# Tuning a nanobody against a translation initiation factor from Roseiconus lacunae

Target sequence: MASLFAGTEFYIPPSCDLCGKPETDCDCTAEQKAAAEREKQTQAKRLPPEKQTARVRVEKRKGGRKATVVSGLTAEANDLSALLGMLQAVCGTGGTVKAKEDLVELQGDHNDSIREKLKQLGYRVK

Starting nanobody, numbered sequentially along the chain like the target: QVQLVESGGGLVQVGGSLRLSCVVSGSIFSISSVGWYRQAPGKRREMVADIPTSGDTKYAGSVKGRFTISRDNAKKTSYLQMNNVKPEDTGVYYCRLALFFAYWGQGTQVTVSS

Backbone model:
């Protein structure tokens, strides 16, 4: 009996795409598998930052307040919520994602800080 | 450009040890999670180990206790120490660097022989 006998369990297809266990040993629910498939489809639509151009502008708002608006990055190709979180951390302010308009906005004038962070992440910036 | 180059693969006897390296070009290394994946012939690519920037490592059950992932941010390098290797560890090992987008290396072959 050769080494092949010791490893036979590891040659049993099919395996669960989510947990990696054989399907007979998988505890994943139908909802967990559906969620994993949705995430896989979302990730398939992402683009590398190096192939994208972000545009940054400062806009005047009510009461003399300012906002810094990031455009040019589609919600399909980017995780705009995660991007917002990183920009908020750099700026120390609140902000919002307008996903249908492909916009991320931060309170205040943070033009230089936001441009620098976007470049660090690999985006082209205009 | 972000590029990942794996090295350190090769032939190793059952029960032996091997250390894989993944060198990353690009400034985003220190803010990205790093993972090691493997693909055996006829099987899908599976996660082996992952180390986020927080350092809270994760391992596949099949390698826990035998493999150790680490990272050196100054050298932009991740290591996978493979101990007590088994025939089922045979495959191509890929380095993965991820933040919002995932970058993959070309892979390095590990072959476990008896």
């Amino acid at each position: 009996m050769a080494s092949l006998f010791a490893g036979t369990e590891f040659y049993i297809p099919p395996s669960c795409d989510l947990c990696g266990k054989p399907e007979t040993d998988c505890d994943c629910t139908a909802e967990q598998k559906a969620a994993a498939e949705r995430e896989k489809q979302t990730q398939a639509k992402r683009l590398p930052p190096e192939k994208q151009t972000a545009r940054v502008r400062v806009e005047k708002r009510k009461g003399g307040r300012k906002a810094t608006v990031v455009s040019g990055l589609t919600a399909e190709a980017n995780d705009l919520s995660a991007l917002l979180g990183m920009l908020q951390a750099v700026c120390g302010t609140g902000g919002t994602v307008k996903a249908k308009e492909d916009l991320v906005e931060l309170q205040g004038d943070h033009n230089d800080s936001i441009r620098e962070k976007l470049k660090q992440l690999g985006y082209r910036v205009k | 450009q972000v590029q990942l180059v794996e090295s350190g693969g090769g032939l190793v006897q059952v029960g032996g040890s091997l250390r894989l390296s993944c060198v990353v070009s690009g400034s985003i290394f220190s803010i990205s999670s790093v993972g090691w994946y493997r693909q055996a012939p006829g099987k899908r690519r599976e996660m082996v180990a992952d180390i986020p920037t927080s350092g809270d490592t994760k391992y596949a059950g099949s390698v826990k206790g035998r493999f150790t992932i680490s990272r050196d941010n100054a050298k932009k390098t991740s290591y996978l120490q493979m101990n007590n290797v088994k025939p089922e560890d045979t495959g191509v090992y890929y380095c993965r660097l991820a933040l919002f987008f995932a970058y993959w290396g070309q892979g390095t072959q590990v072959t476990v022989s008896s």

Every structure and outcome here is a computer prediction, and none is a laboratory measurement.

## CDR3 and CDR1 against the target's loop and helices

Step 1 is F101W in the nanobody's CDR3, where F101 rests against a target loop formed by R46, L47, P48 and P49. The mutant is predicted to bind worse and cannot be placed reliably on the target. Tryptophan's double ring may be too bulky for this site. The starting nanobody remains the parent sequence, the one on which the next mutation is made.

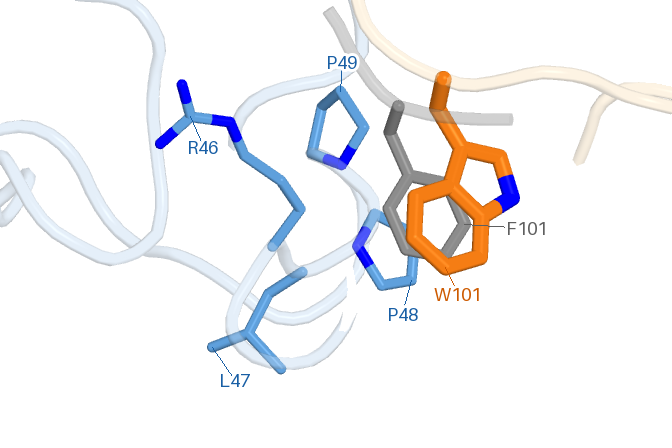
F101W beside target R46, L47, P48 and P49, with the old side chain gray, the new one orange and the target's residues blue. Each close-up shows one of several predicted models, with close polar atoms joined by dashes; the text follows the consensus of the predictions, so the two can differ.

Step 2 makes two CDR1 mutations, S27R+I31M. S27 only grazes target Q120, and I31 lightly brushes Q120 and L121. Predicted affinity increases, and the pair enters the parent sequence. The nanobody shifts its position, with R27 forming a salt bridge to target E116 and leaning on Q120, while M31 settles against Q120 and L121. Long, flexible side chains seem to reach this helix more easily, although the credit cannot be divided between them.

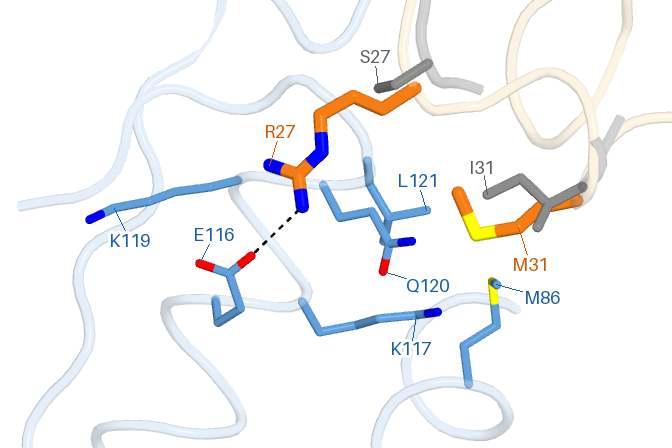
S27R+I31M with nearby target residues, including E116, Q120 and L121.

Step 3 is F101Y. In the current parent sequence, F101 contacts target R46, L47 and P48. This mutation is computed to be favorable and is carried forward. Y101 keeps those contacts and also reaches P49. Aromatic faces stack well on proline rings, and tyrosine probably covers this loop more fully by adding a hydroxyl without widening the ring.

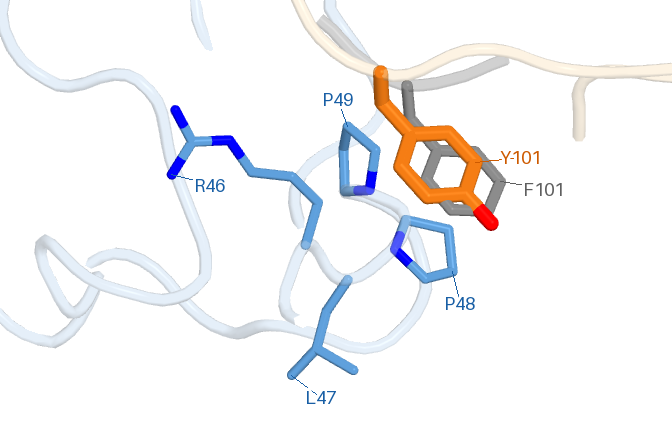
F101Y alongside target R46, L47, P48 and P49.

Step 4 combines Y101K+Y103F in CDR3. Y101 lies along the target's R46–P49 loop, while Y103 touches target E50 and hydrogen-bonds to it. The result is a large predicted loss, with no dependable binding geometry. Lysine lacks a ring and brings positive charge near target R46, and phenylalanine lacks tyrosine's hydrogen-bonding hydroxyl. Either could be responsible.

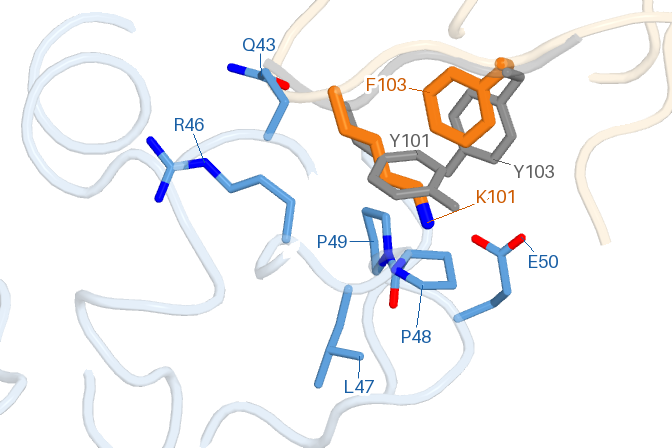
Y101K+Y103F overlaid on the parent's pose, near target R46 through E50.

Step 5 pairs R27H+L99N. R27 contacts target Q120 and pairs with E116, and L99 in CDR3 sits against target M86. The mutant is predicted to bind much worse, and its placement becomes uncertain. Histidine is shorter than arginine and mostly uncharged, while asparagine is a polar partner for a greasy methionine, so both contacts may suffer.

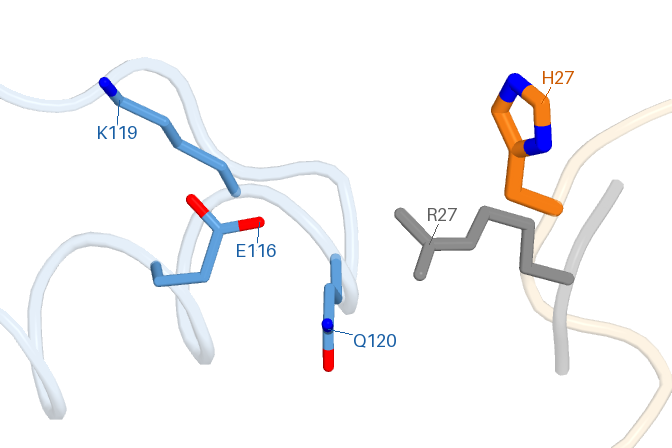
R27H near target E116, K119 and Q120.

Step 6 is A98N, at a CDR3 position that makes no consistent contact with the target. Predicted affinity is essentially unchanged, and the parent sequence keeps A98. The asparagine finds no lasting partner on the target either, which probably explains why the swap matters so little.

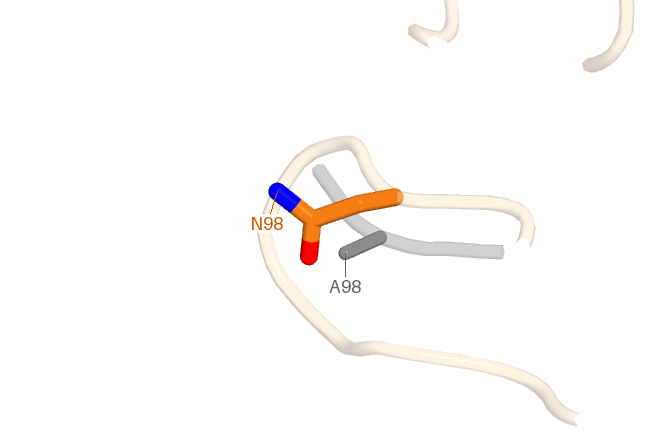
A98N, with no target residue close enough to be drawn.

Step 7 tests Y101R by itself, replacing the ring that lies against target R46, L47, P48 and P49. Predicted affinity decreases sharply, and no trustworthy arrangement of the complex emerges. Because nothing else changes, the loss belongs to this position. Arginine probably fits the prolines less well than tyrosine does, and it may be repelled by target R46.

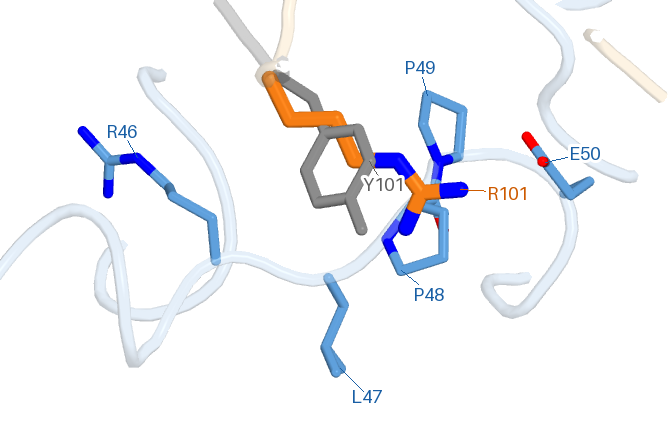
Y101R overlaid on the parent's pose, beside target R46 through E50.

Step 8 is R27Y, at the CDR1 residue that bridges to target E116 and leans on Q120. It is computed to be strongly unfavorable. The nanobody moves, the salt bridge disappears, Y27 only skims Q120, and the nanobody's M31 loses its own contact with Q120. This suggests that arginine's charge and reach help hold CDR1 against the helix in a way that bulk alone cannot.

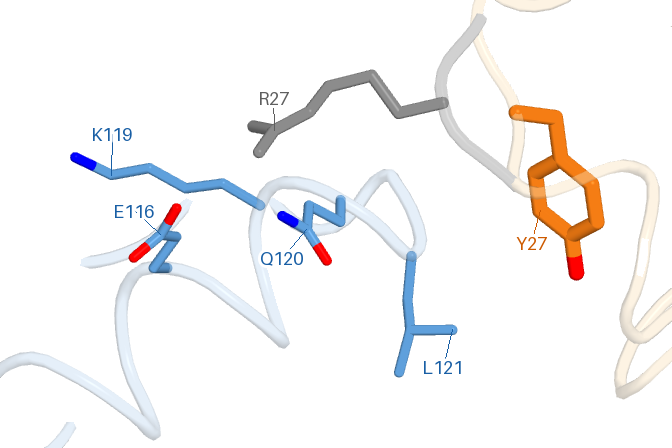
R27Y near target E116, K119, Q120 and L121.

## The contacts around target E50, E116 and M86

Step 9 introduces Y101R+Y103M, replacing the tyrosines that meet the target's R46–P49 loop and E50. The predicted loss is large, and the complex has no well-defined geometry. Methionine is a poor substitute for a hydrogen bond donor, but Y101R already causes a large predicted loss alone, so this step says little about position 103.

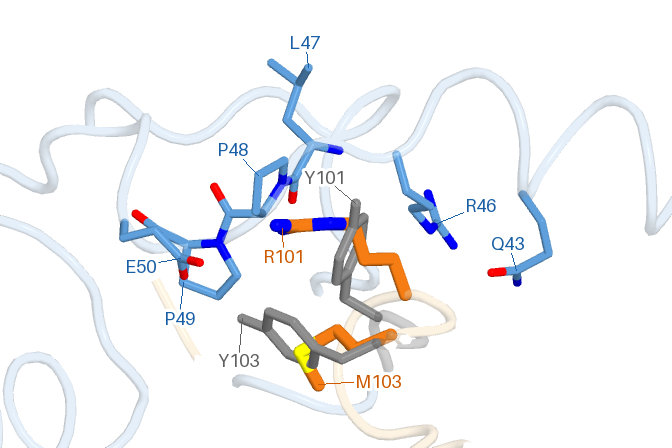
Y101R+Y103M overlaid on the parent's pose, near target R46 through E50.

Step 10 is R27S+Y103K, changing the nanobody's partners for two target glutamates, E116 and E50. The mutant is predicted to bind far worse and cannot be positioned with confidence. Returning to serine gives up the salt bridge at position 27. Lysine at 103 could in principle pair with E50, but any such benefit is evidently too small to offset what is lost.

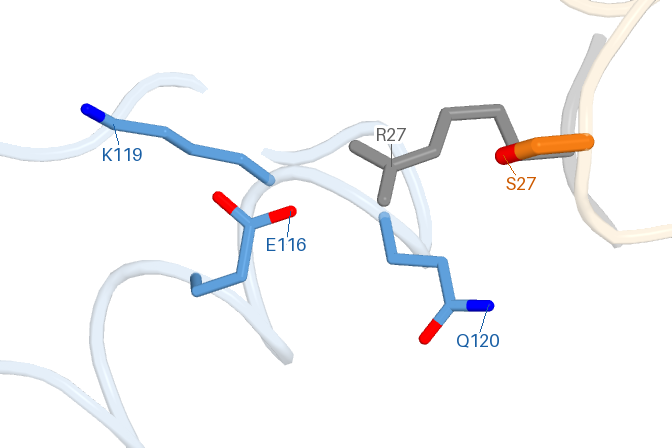
R27S overlaid on the parent's pose, near target E116, K119 and Q120.

Step 11 makes R27Q+L99A, where R27 engages target E116 and Q120 and L99 touches target M86. Predicted affinity decreases steeply, leaving the binding mode unresolved. Glutamine can form hydrogen bonds but not a salt bridge, and alanine may be too short to reach M86. Their separate effects are unknown.

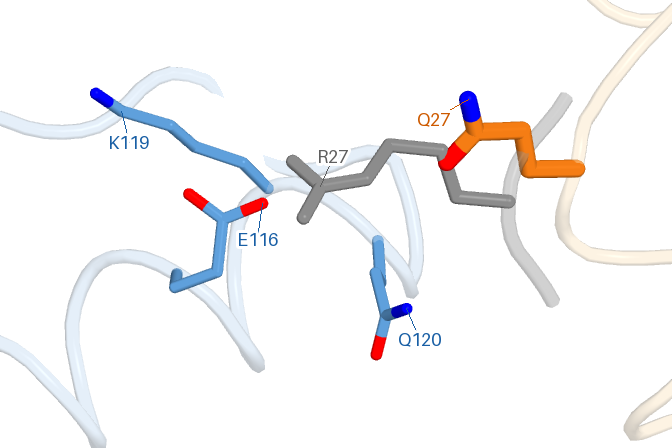
R27Q beside target E116, K119 and Q120.

Step 12 brings together L99W+Y101F, at the residues facing target M86 and the R46–P49 loop. The pair is computed to be highly unfavorable, with no reliable placement on the target. Y101F undoes the predicted gain of step 3, yet earlier designs with F101 still have a defined interface. Crowding by W99 is therefore a plausible contributor, though it is not tested alone.

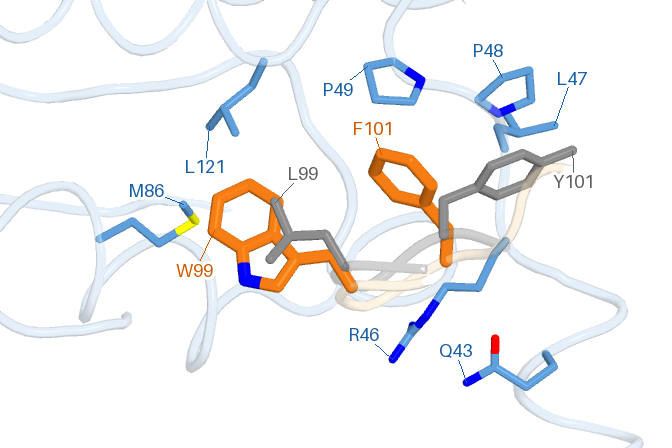
L99W+Y101F overlaid on the parent's pose, with target M86, L121 and R46 through P49.

## The hydrophobic patch and its neighboring loop

Step 13 is T53S+F100L. T53 in CDR2 has no persistent target contact, while F100 in CDR3 sits on a hydrophobic patch made of target A82, L83, M86 and L121. The outcome is a predicted gain, and both mutations join the parent sequence.

L100 keeps the whole patch and adds target Y123, although the nanobody's M31 no longer touches L121. S53 still has no stable contact with the target. A branched leucine may nestle between these helices better than a flat ring does. That makes F100L the likelier cause, but no variant separates it from T53S.

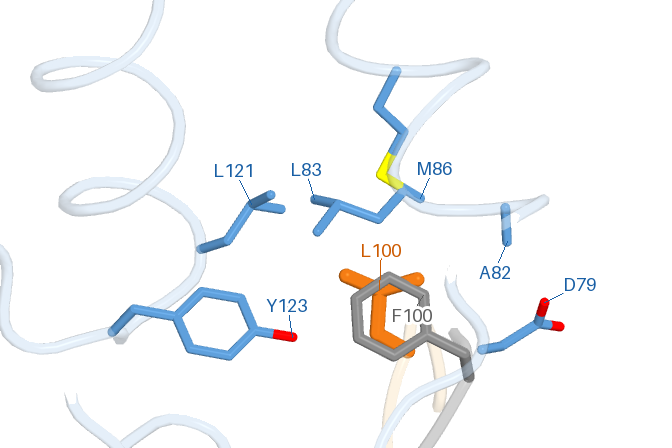
F100L among target D79, A82, L83, M86, L121 and Y123.

Step 14 applies Y101I+Y103M to this updated parent sequence, where the tyrosines still meet the target's R46–P49 loop and E50. The mutant is predicted to bind much worse, and its orientation is uncertain. Both replacements are hydrophobic, but neither has a ring or a hydroxyl, which suggests that greasiness alone does not satisfy this loop.

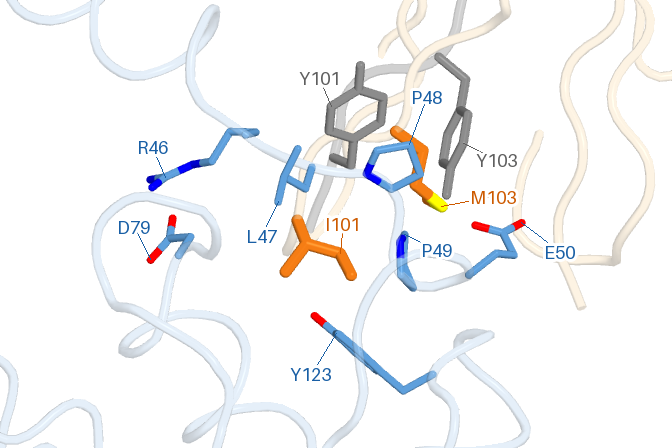
Y101I+Y103M near target R46 through E50, D79 and Y123.

Step 15 is R27N+Y101G, altering the contact with target E116 and Q120 along with the contact with the R46–P49 loop. A large predicted loss follows, without a credible model of the complex. Asparagine is short and neutral, and glycine has no side chain, so two separate anchors are probably weakened at once.

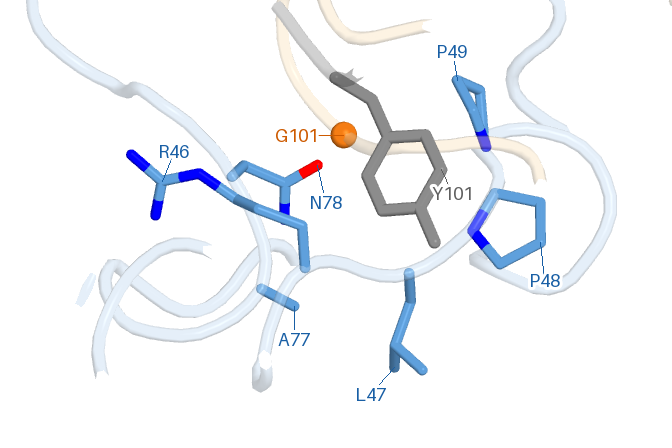
Y101G beside target R46 through P49, A77 and N78.

Step 16 makes L99R+Y103R, replacing the leucine against target M86 and the tyrosine hydrogen-bonded to target E50. Predicted affinity decreases greatly, and the nanobody has no clear resting place. Arginine might seem a natural partner for E50, but this pair also puts a charge beside hydrophobic M86 and removes an aromatic ring. The two effects cannot be disentangled.

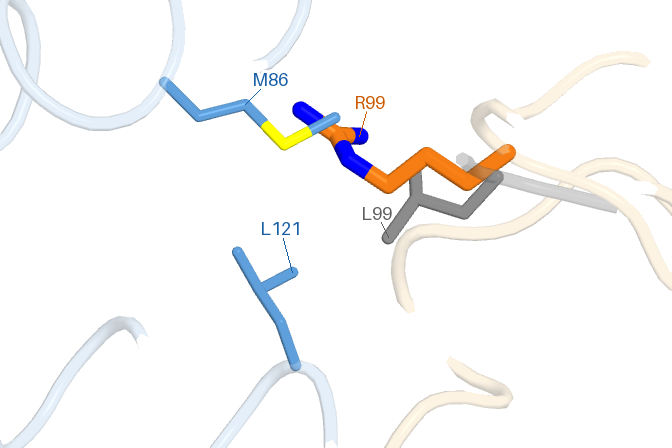
L99R overlaid on the parent's pose, near target M86 and L121.

Step 17 is Y101W+Y103R, again at the tyrosines facing target R46 through E50. This combination is computed to be very unfavorable, and no dependable geometry is found. The result agrees with step 1, where tryptophan at 101 is also disfavored, although R103 may add to the loss.

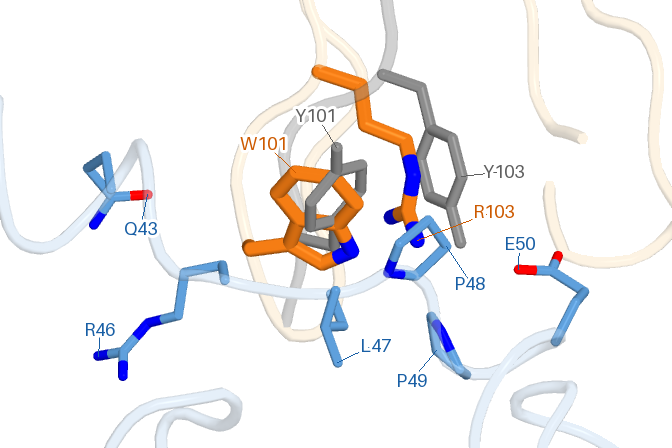
Y101W+Y103R near target Q43 and R46 through E50.

Step 18 combines I28T+Y101R. I28 in CDR1 touches target L121, and Y101 covers the target's R46–P49 loop. The mutant is predicted to bind far worse, with its position on the target unsettled. Threonine offers L121 less hydrophobic surface, but Y101R could account for the result by itself, as step 7 shows.

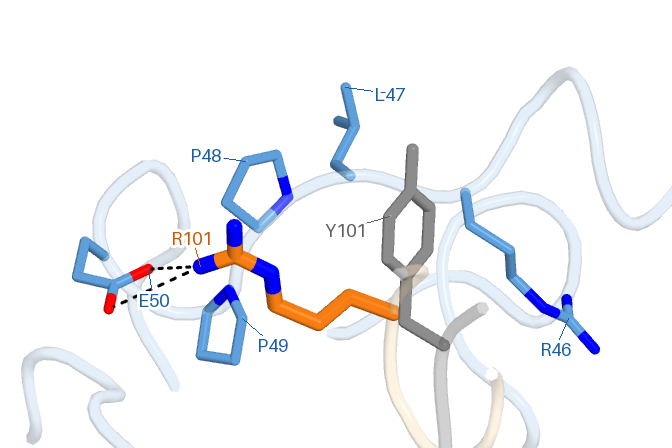
Y101R alongside target R46 through E50.

## The interface as a whole

The best design is the parent sequence from step 13, carrying S27R+I31M+T53S+F100L+F101Y. It is predicted to bind far better than the starting nanobody, and its interface is modelled with confidence.

Final sequence: QVQLVESGGGLVQVGGSLRLSCVVSGRIFSMSSVGWYRQAPGKRREMVADIPSSGDTKYAGSVKGRFTISRDNAKKTSYLQMNNVKPEDTGVYYCRLALLYAYWGQGTQVTVSS

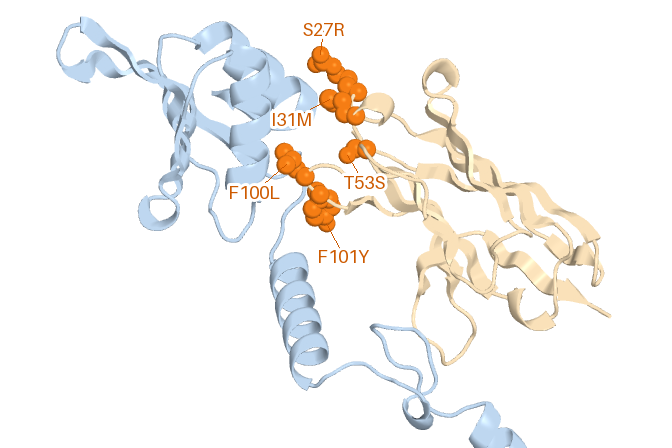
The final complex, with the target pale blue, the nanobody pale orange and side chains that differ from the start shown as orange spheres.

At the target's hydrophobic patch, the predictions favor medium-sized aliphatic side chains. The nanobody's L100 meets A82, L83, M86, L121 and Y123, flanked by L99 on M86 and I28 on L121. Polar, charged, tiny and bulky replacements at 99 all accompany predicted losses, though always alongside another mutation.

On the helix bearing target E116 and Q120, they favor a long, positively charged side chain at nanobody position 27, supported by M31 against Q120. Every tested mutant that gives up R27 is predicted to bind much worse, with R27Y providing the cleanest evidence.

Along the target's R46–E50 loop, they favor a single aromatic ring at nanobody position 101, with tyrosine ahead of phenylalanine. Tyrosine at 103 supplies the hydrogen bond to E50, although it is never mutated alone. Framework R44 stays in contact with target D17 but is untested, while positions 53 and 98 have no steady role at the interface.

The predictions thus favor keeping R27, both leucines and both tyrosines, and avoiding tryptophan or positive charge at 101, a neutral residue at 27, and changes that disturb two of these anchors together.